The target is an RNA polymerase sigma-70 region 2 domain-containing protein from the Parcubacteria group, and the sequence used here may be just one domain of it. The binding site is mostly helical, with aromatic side chains lying among charged ones.

Target sequence: MSSFDENNISERKLVREAAVNQTARQQLRKELLPYVVRATKEFMQSRDISKHRERELVEVGMASFNRIFNIYLKNSGDRDDEEGHFYAYYIWWMRQAIVAYLK

Starting sequence of the 66-residue minibinder: QRRIEQIIATLRVLSPSISRRAVRRLREAAREGADLEEYIEILREEGASESLRRLFRYLYRAFRAQ

Structure prediction before any mutation:
């Protein structure tokens, strides 16, 4: 089992717990942060953005965590989402937030 | 093709071990107008796990409505 597969199983368990438990939600936010940092760095590199703005843009990417998580839960609540992929969903939305911020 | 680039960027964040050859093949397929199953076959041939292939399907479908 690859490390991606192990992280995916752990992610799904934590997302389910975070829906009903605030401690789990804070842990989910904490576990998400390294991915947001990596995605922000890759976005900045592709757009030739100065490294000095990294912390600023990471903060922008994390600012909507609770809102995006709640939307994710609403969209997946019908059981039609056979494979929950919250981290992938979040990375998509955080890029949109950064793009909007830089306009 | 824009959708495929955004999916690739997401996969590289979540699975940084994805090979440069896999990325190149996905990009080439996008330029040729490949469908979803062609992308999935490329990933399978390049050694991507079933979980990673399912993630690709999820993202592809999720972005179709845009």
């Amino acid at each position: 089992m690859s490390s991606f597969d192990e992280n995916n199983i752990s992610e799904r368990k934590l997302v389910r717990e975070a829906a009903v438990n605030q401690t789990a939600r804070q842990q989910l936010r904490k576990e998400l942060l390294p991915y947001v940092v990596r995605a922000t760095k890759e976005f900045m590199q592709s757009r030739d953005i100065s490294k000095h703005r990294e912390r600023e843009l990471v903060e922008v990417g994390m600012a909507s965590f609770n809102r995006i998580f709640n939307i994710y839960l609403k969209n997946s609540g019908d059981r039609d989402d056979e494979e929950g992929h919250f981290y992938a969903y979040y990375i998509w939305w955080m890029r949109q937030a950064i793009v909007a911020y830089l306009k | 093709q824009r959708r495929i680039e955004q999916i690739i960027a997401t996969l590289r964040v979540l699975s940084p071990s994805i090979s440069r050859r896999a990325v190149r093949r996905l990009r080439e397929a996008a330029r040729e107008g490949a469908d979803l199953e062609e992308y999935i076959e490329i990933l399978r041939e390049e050694g991507a796990s079933e979980s990673l292939r399912r993630l690709f399907r999820y993202l592809y479908r999720a972005f179709r409505a845009q």

The binder sets its first and fourth helices against a surface that includes the target's Phe4, Tyr35, Arg38 and the stretch from His85 to Arg95. Every complex described here is a model, so each binding outcome is a prediction rather than a measurement. All swaps are in the binder, and each mutant is built on and compared with the current lead, initially the starting design.

What does T10A/V13A/L55F do? It brings a large predicted loss and is set aside. In the lead, Thr10 rests on the target's Ala88, Val13 nestles among Tyr35, Arg38, Ala39 and Ile91, and Leu55 lies against Phe4 and His85. The mutant cannot be placed reliably on the target. The alanines may leave gaps while phenylalanine crowds its neighbors, but these effects cannot be separated.

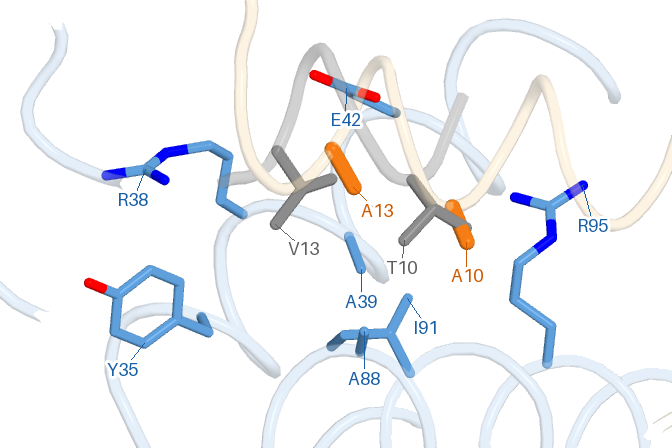
V13A and T10A near the target's Tyr35, Arg38, Ala88 and Ile91, with old side chains in gray, new ones in orange and target residues in blue. Throughout, dashed lines are the polar contacts of just the one model drawn; some don't hold up in repeat predictions, and the text doesn't count them.

How does R12K/L52V compare? Predicted binding is about the same, so the lead stays. Arg12 only grazes the target's Glu42, and lysine likewise just brushes Arg38. Valine at 52 keeps leucine's contact with the target's Phe4, though the binder's Gln6 slips off Trp92. Both swaps preserve the side chain's character, which probably explains the tolerance.

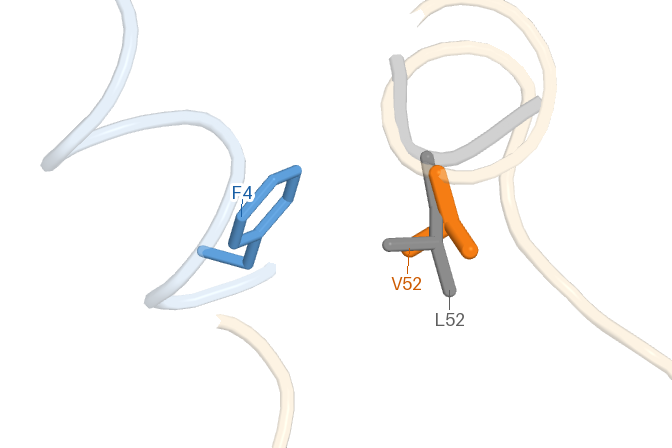
L52V beside the target's Phe4.

What happens with T10Y/L55Y/F63Y? The mutant is predicted to impair binding severely and is dropped. Thr10, Leu55 and Phe63 originally meet the target's Ala88, Phe4/His85 and Trp92, respectively, and no dependable arrangement emerges with tyrosines in their place. Extra bulk and buried hydroxyl groups are plausible causes, though no single swap can be blamed.

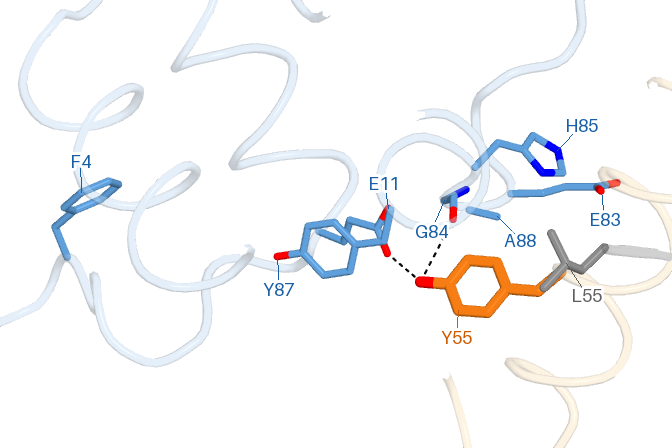
L55Y among the target's Phe4, His85, Tyr87 and Ala88.

And A9Q/V13W? This pair is computed to be strongly unfavorable and is not kept. Ala9 sits just within reach of the target's Glu42 and Arg95, while Val13 is closely surrounded and its backbone hydrogen-bonds to Arg38. The mutant's position is uncertain. Tryptophan may be too large for a space that fits valine, although A9Q could contribute.

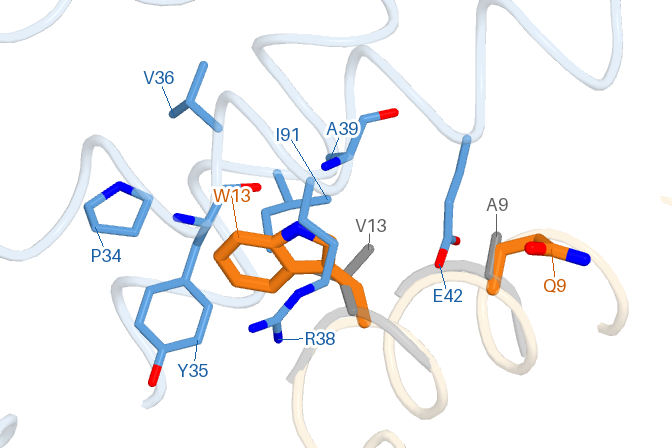
V13W and A9Q overlaid on the lead's pose, near the target's Tyr35, Arg38, Ala39 and Ile91.

Where does A9P/S49R/L55F land? It is predicted to destabilize the complex, and the lead stands. The swaps replace Ala9 in the first helix, Ser49, which hydrogen-bonds to the target's Asp5, and Leu55 over Phe4 and His85. Without a trustworthy model of the new contacts, proline distorting the helix, loss of the serine bond and crowding at 55 all remain possible.

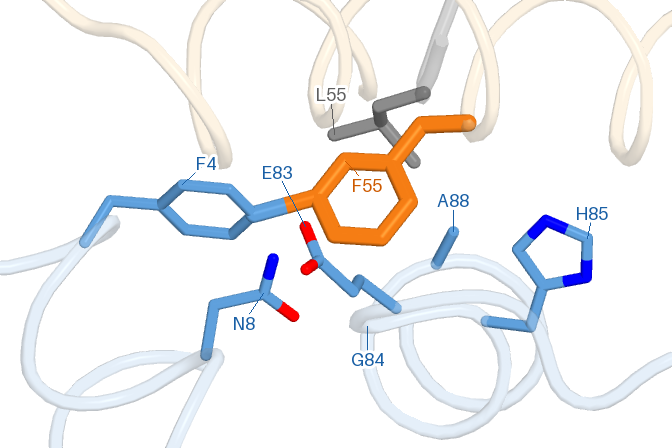
L55F near the target's Phe4, His85 and Ala88.

What is the effect of L14Q? The result is a predicted loss, so leucine stays. Leu14 fills a hydrophobic patch formed by the target's Tyr35, Tyr87, Ala88 and Ile91, and the glutamine mutant finds no convincing fit. Burying a polar amide there probably costs hydrogen bonds to water that the patch cannot repay.

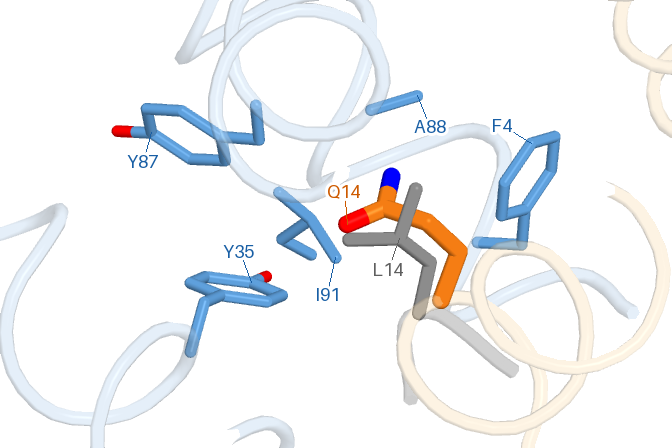
L14Q with the target's Tyr35, Tyr87, Ala88 and Ile91.

What about L14P? It is predicted to destabilize the complex greatly and is also discarded. Leucine's contacts with the same patch give way to an unresolved placement. Proline has less reach and no backbone amide hydrogen, so it may both vacate the patch and disturb the end of the first helix.

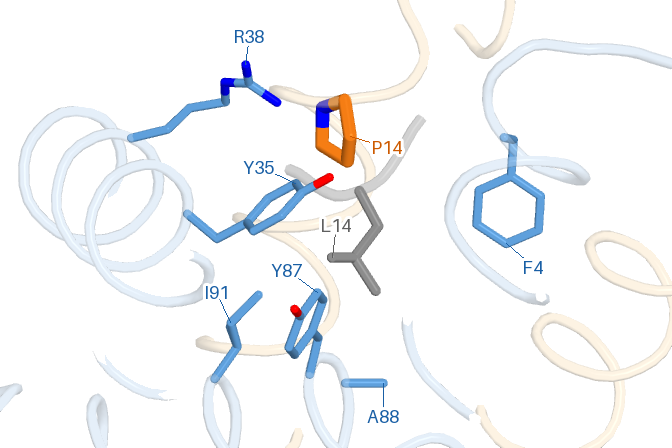
L14P superimposed on the lead's pose, near the target's Tyr35, Tyr87, Ala88 and Ile91.

How does V13E fare? A large loss is predicted, and valine is retained. Its snug contacts with the target's Tyr35, Ala39 and Ile91 have no reliable counterpart in the mutant. Although the target's Arg38 is adjacent, the spot appears to suit a compact nonpolar group far better than a carboxylate.

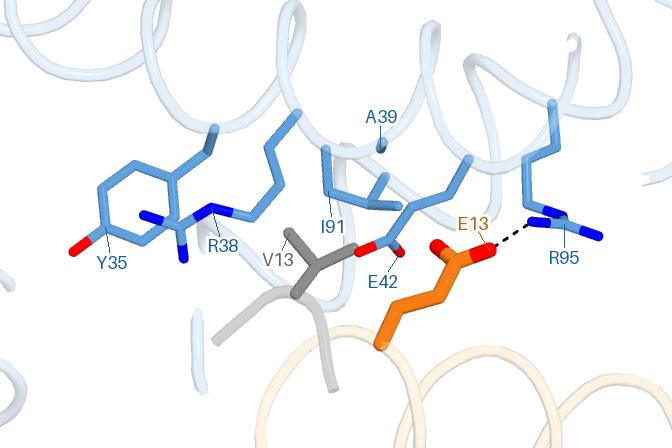
V13E among the target's Tyr35, Arg38, Ala39 and Ile91.

What comes of Q6F? The swap is computed to be roughly neutral and is not adopted. Gln6 lies on the target's Trp92, and phenylalanine keeps that contact while reaching Arg95. Meanwhile the binder's Leu59 loses touch with Ala88, which may offset whatever the ring adds.

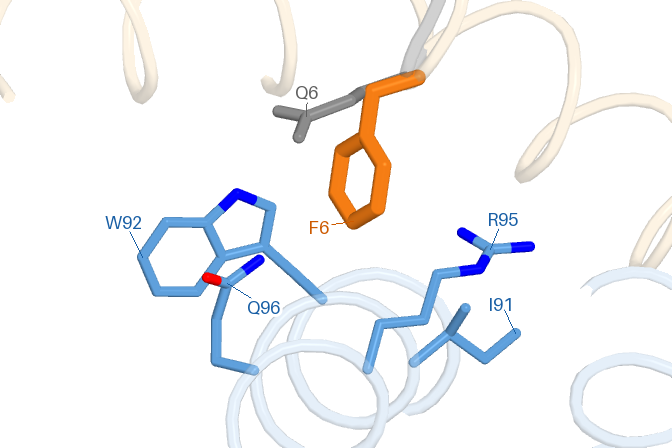
Q6F next to the target's Trp92 and Arg95.

And when the swaps are Q6F/A9M/L52F? Predicted binding again hardly moves, leaving the lead in place. Phe6 meets the target's Trp92 and Arg95, Met9 presses on Glu42 and Arg95 where alanine only skimmed them, and Phe52 takes over leucine's contact with Phe4. The binder's Arg12 also forms a salt bridge with Glu42. These additions may count for little because they involve charged side chains that water already satisfies.

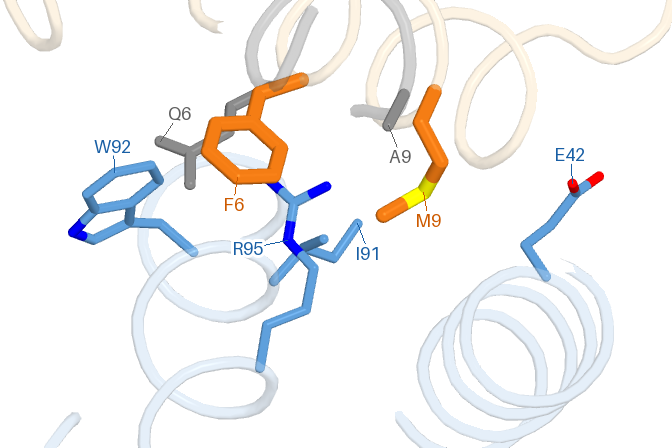
Q6F and A9M near the target's Glu42, Trp92 and Arg95.

What does R3F/Q6N do? It yields a large predicted gain and becomes the current lead. Arg3 had no lasting contact with the target, whereas phenylalanine lies against Trp92. Asn6 keeps glutamine's contact with Trp92 and adds a hydrogen bond to Arg95. Elsewhere, the binder's Ile7, Leu55 and Tyr58 pick up the target's Trp92, Ala88 and Tyr89, respectively, while Leu14 loses Ile91. Fuller burial of the tryptophan's broad ring is a likely benefit, but the credit belongs to the pair.

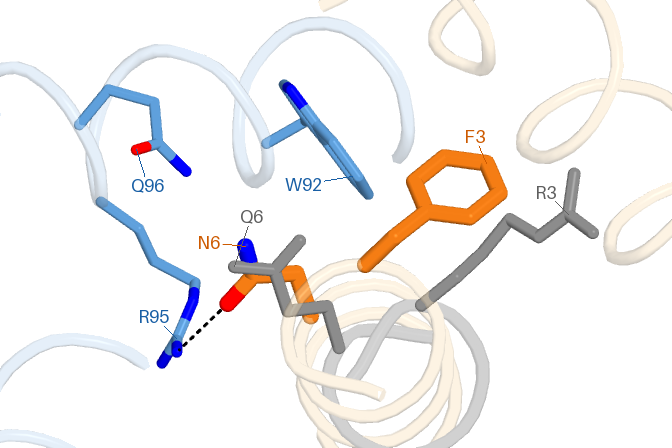
Q6N and R3F around the target's Trp92 and Arg95.

How does Y58F compare with this lead? It is computed to be unfavorable, so tyrosine remains. Either ring rests on the target's His85 and Tyr89, and the binder's Leu14 even regains Ile91. The swap removes only a hydroxyl group, and the contacts do not explain the loss.

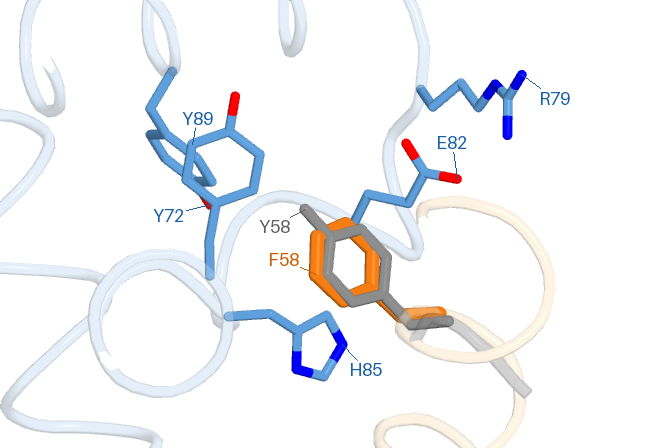
Y58F beside the target's His85 and Tyr89.

What happens with L14M? Methionine is predicted to improve binding and joins Phe3 and Asn6 in the current lead. It touches the same target residues as leucine: Tyr35, Tyr87 and Ala88. Its flexible, unbranched chain may settle into the patch more comfortably, while keeping the nonpolar character that glutamine lacks and the normal backbone that proline lacks.

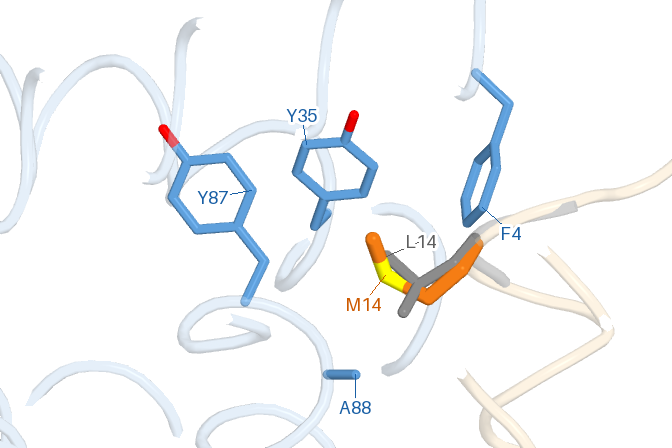
L14M against the target's Tyr35, Tyr87 and Ala88.

Where does T10V/Y58F/A62T land? The trio is predicted to stabilize the complex, and all three swaps are carried forward. Thr10 in the current lead touches the target's Ala88 and Ile91; valine, similar in shape but wholly nonpolar, also reaches Trp92. Position 58 now extends from His85 to Arg79 and Tyr89, and Thr62 meets Tyr89 where alanine made no steady contact. The binder's Asn6 recovers its hydrogen bond to Arg95, absent after L14M, while Ile7 leaves Trp92. Since Y58F alone was a predicted loss on the previous lead, it may depend on its new neighbors or simply be outweighed by them.

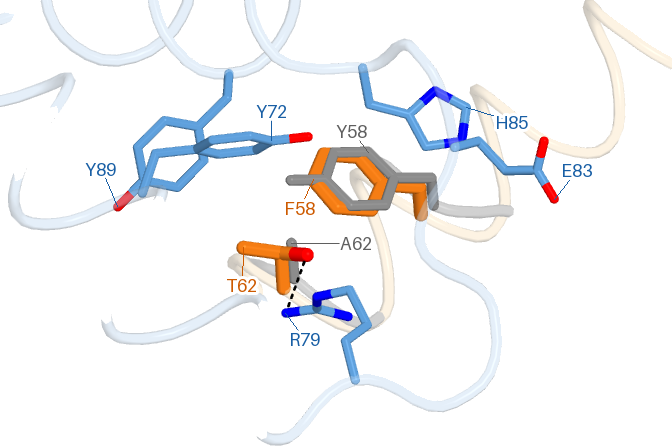
Y58F and A62T near the target's Arg79, His85 and Tyr89.

What is the effect of N6Q/L55V? No clear change is predicted, and the lead is kept. Glutamine stays on the target's Trp92 but gives up the hydrogen bond to Arg95. Valine holds on to His85 but falls short of Phe4 and Ala88. Those contacts appear dispensable here, which hints that Phe3 mattered more than Asn6 in their joint gain.

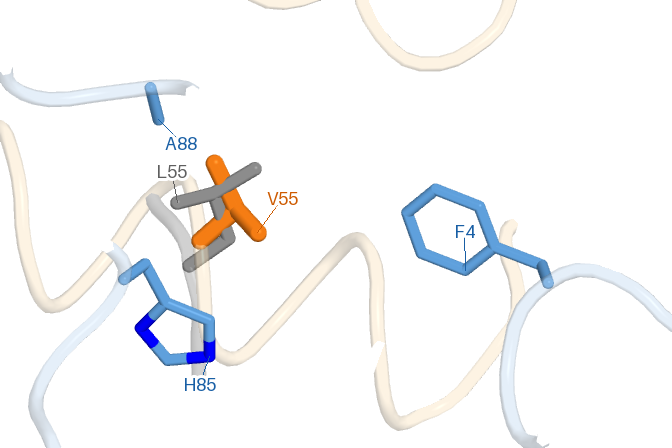
L55V with the target's Phe4, His85 and Ala88.

And F63W? It is predicted to impair binding sharply, so phenylalanine stays. Both side chains sit among the target's Tyr89, Trp92 and Trp93, but with tryptophan the binder's distant Pro16 loses contact with Arg38. The larger ring may nudge the whole binder out of position, although the contacts alone hardly account for so large a drop.

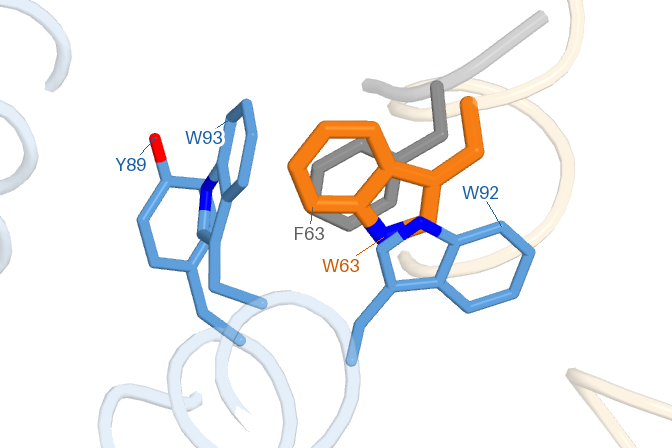
F63W among the target's Tyr89, Trp92 and Trp93.

How does L55A/F58M/L59V fare? The combination is a predicted loss and is not adopted. Ala55 keeps only the target's His85, losing Phe4 and Ala88. Met58 retains His85 and Tyr89 but trades Arg79 for Glu83, and Val59 adds Trp92 to leucine's contact with Ala88. Valine at 55 shed the same partners without evident cost, so the cause may be the overall thinning of the fourth helix's hydrophobic face.

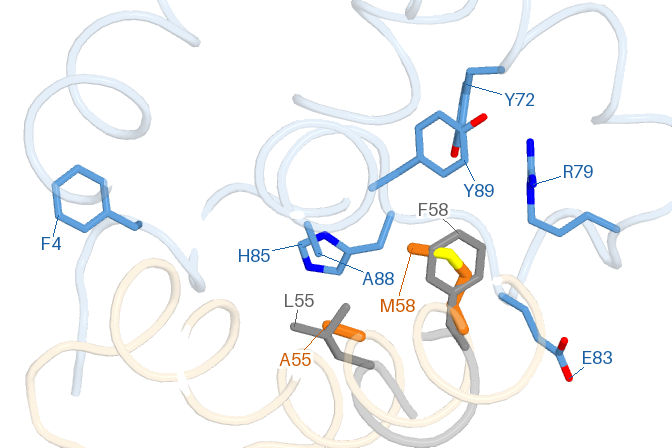
F58M and L55A near the target's Phe4, Arg79, His85 and Tyr89.

The best design overall carries R3F/Q6N/T10V/L14M/Y58F/A62T. It shows a large predicted gain over the start, and its interface is modeled with confidence.

Final sequence: QRFIENIIAVLRVMSPSISRRAVRRLREAAREGADLEEYIEILREEGASESLRRLFRFLYRTFRAQ

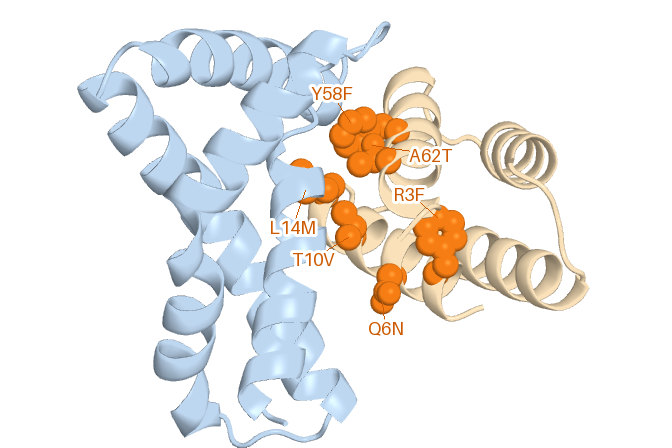
The whole final complex, with the target in pale blue, the binder in pale orange and side chains that differ from the start as orange spheres.

What, then, does this target want from a binder? The predictions favor a closely fitted, largely nonpolar face across two helices. On the first, they favor compact valine at 13 against the target's Tyr35, Ala39 and Ile91, with its backbone bonded to Arg38, and methionine at 14 against Tyr35, Tyr87 and Ala88. The target's Trp92 is best covered by the binder's Phe3, Asn6, Val10 and Phe63 together, though position 6 accepts several side chains.

On the fourth helix, the predictions favor aliphatic side chains at 55 and 59 over the target's His85 and Ala88, an aromatic ring at 58 with Thr62 against Tyr89, and phenylalanine at 63. The binder's Ser51 bonds to Asp5, and position 52 tolerates hydrophobic groups of varied size against Phe4.

They disfavor glutamate at 13, glutamine or proline at 14, and tryptophan at 63. Aromatic rings at 10, 13 or 55, proline at 9, and shrinking several central side chains at once also look risky, though these appear only in combinations. Extra contacts along the charged rim bring no predicted gain by themselves.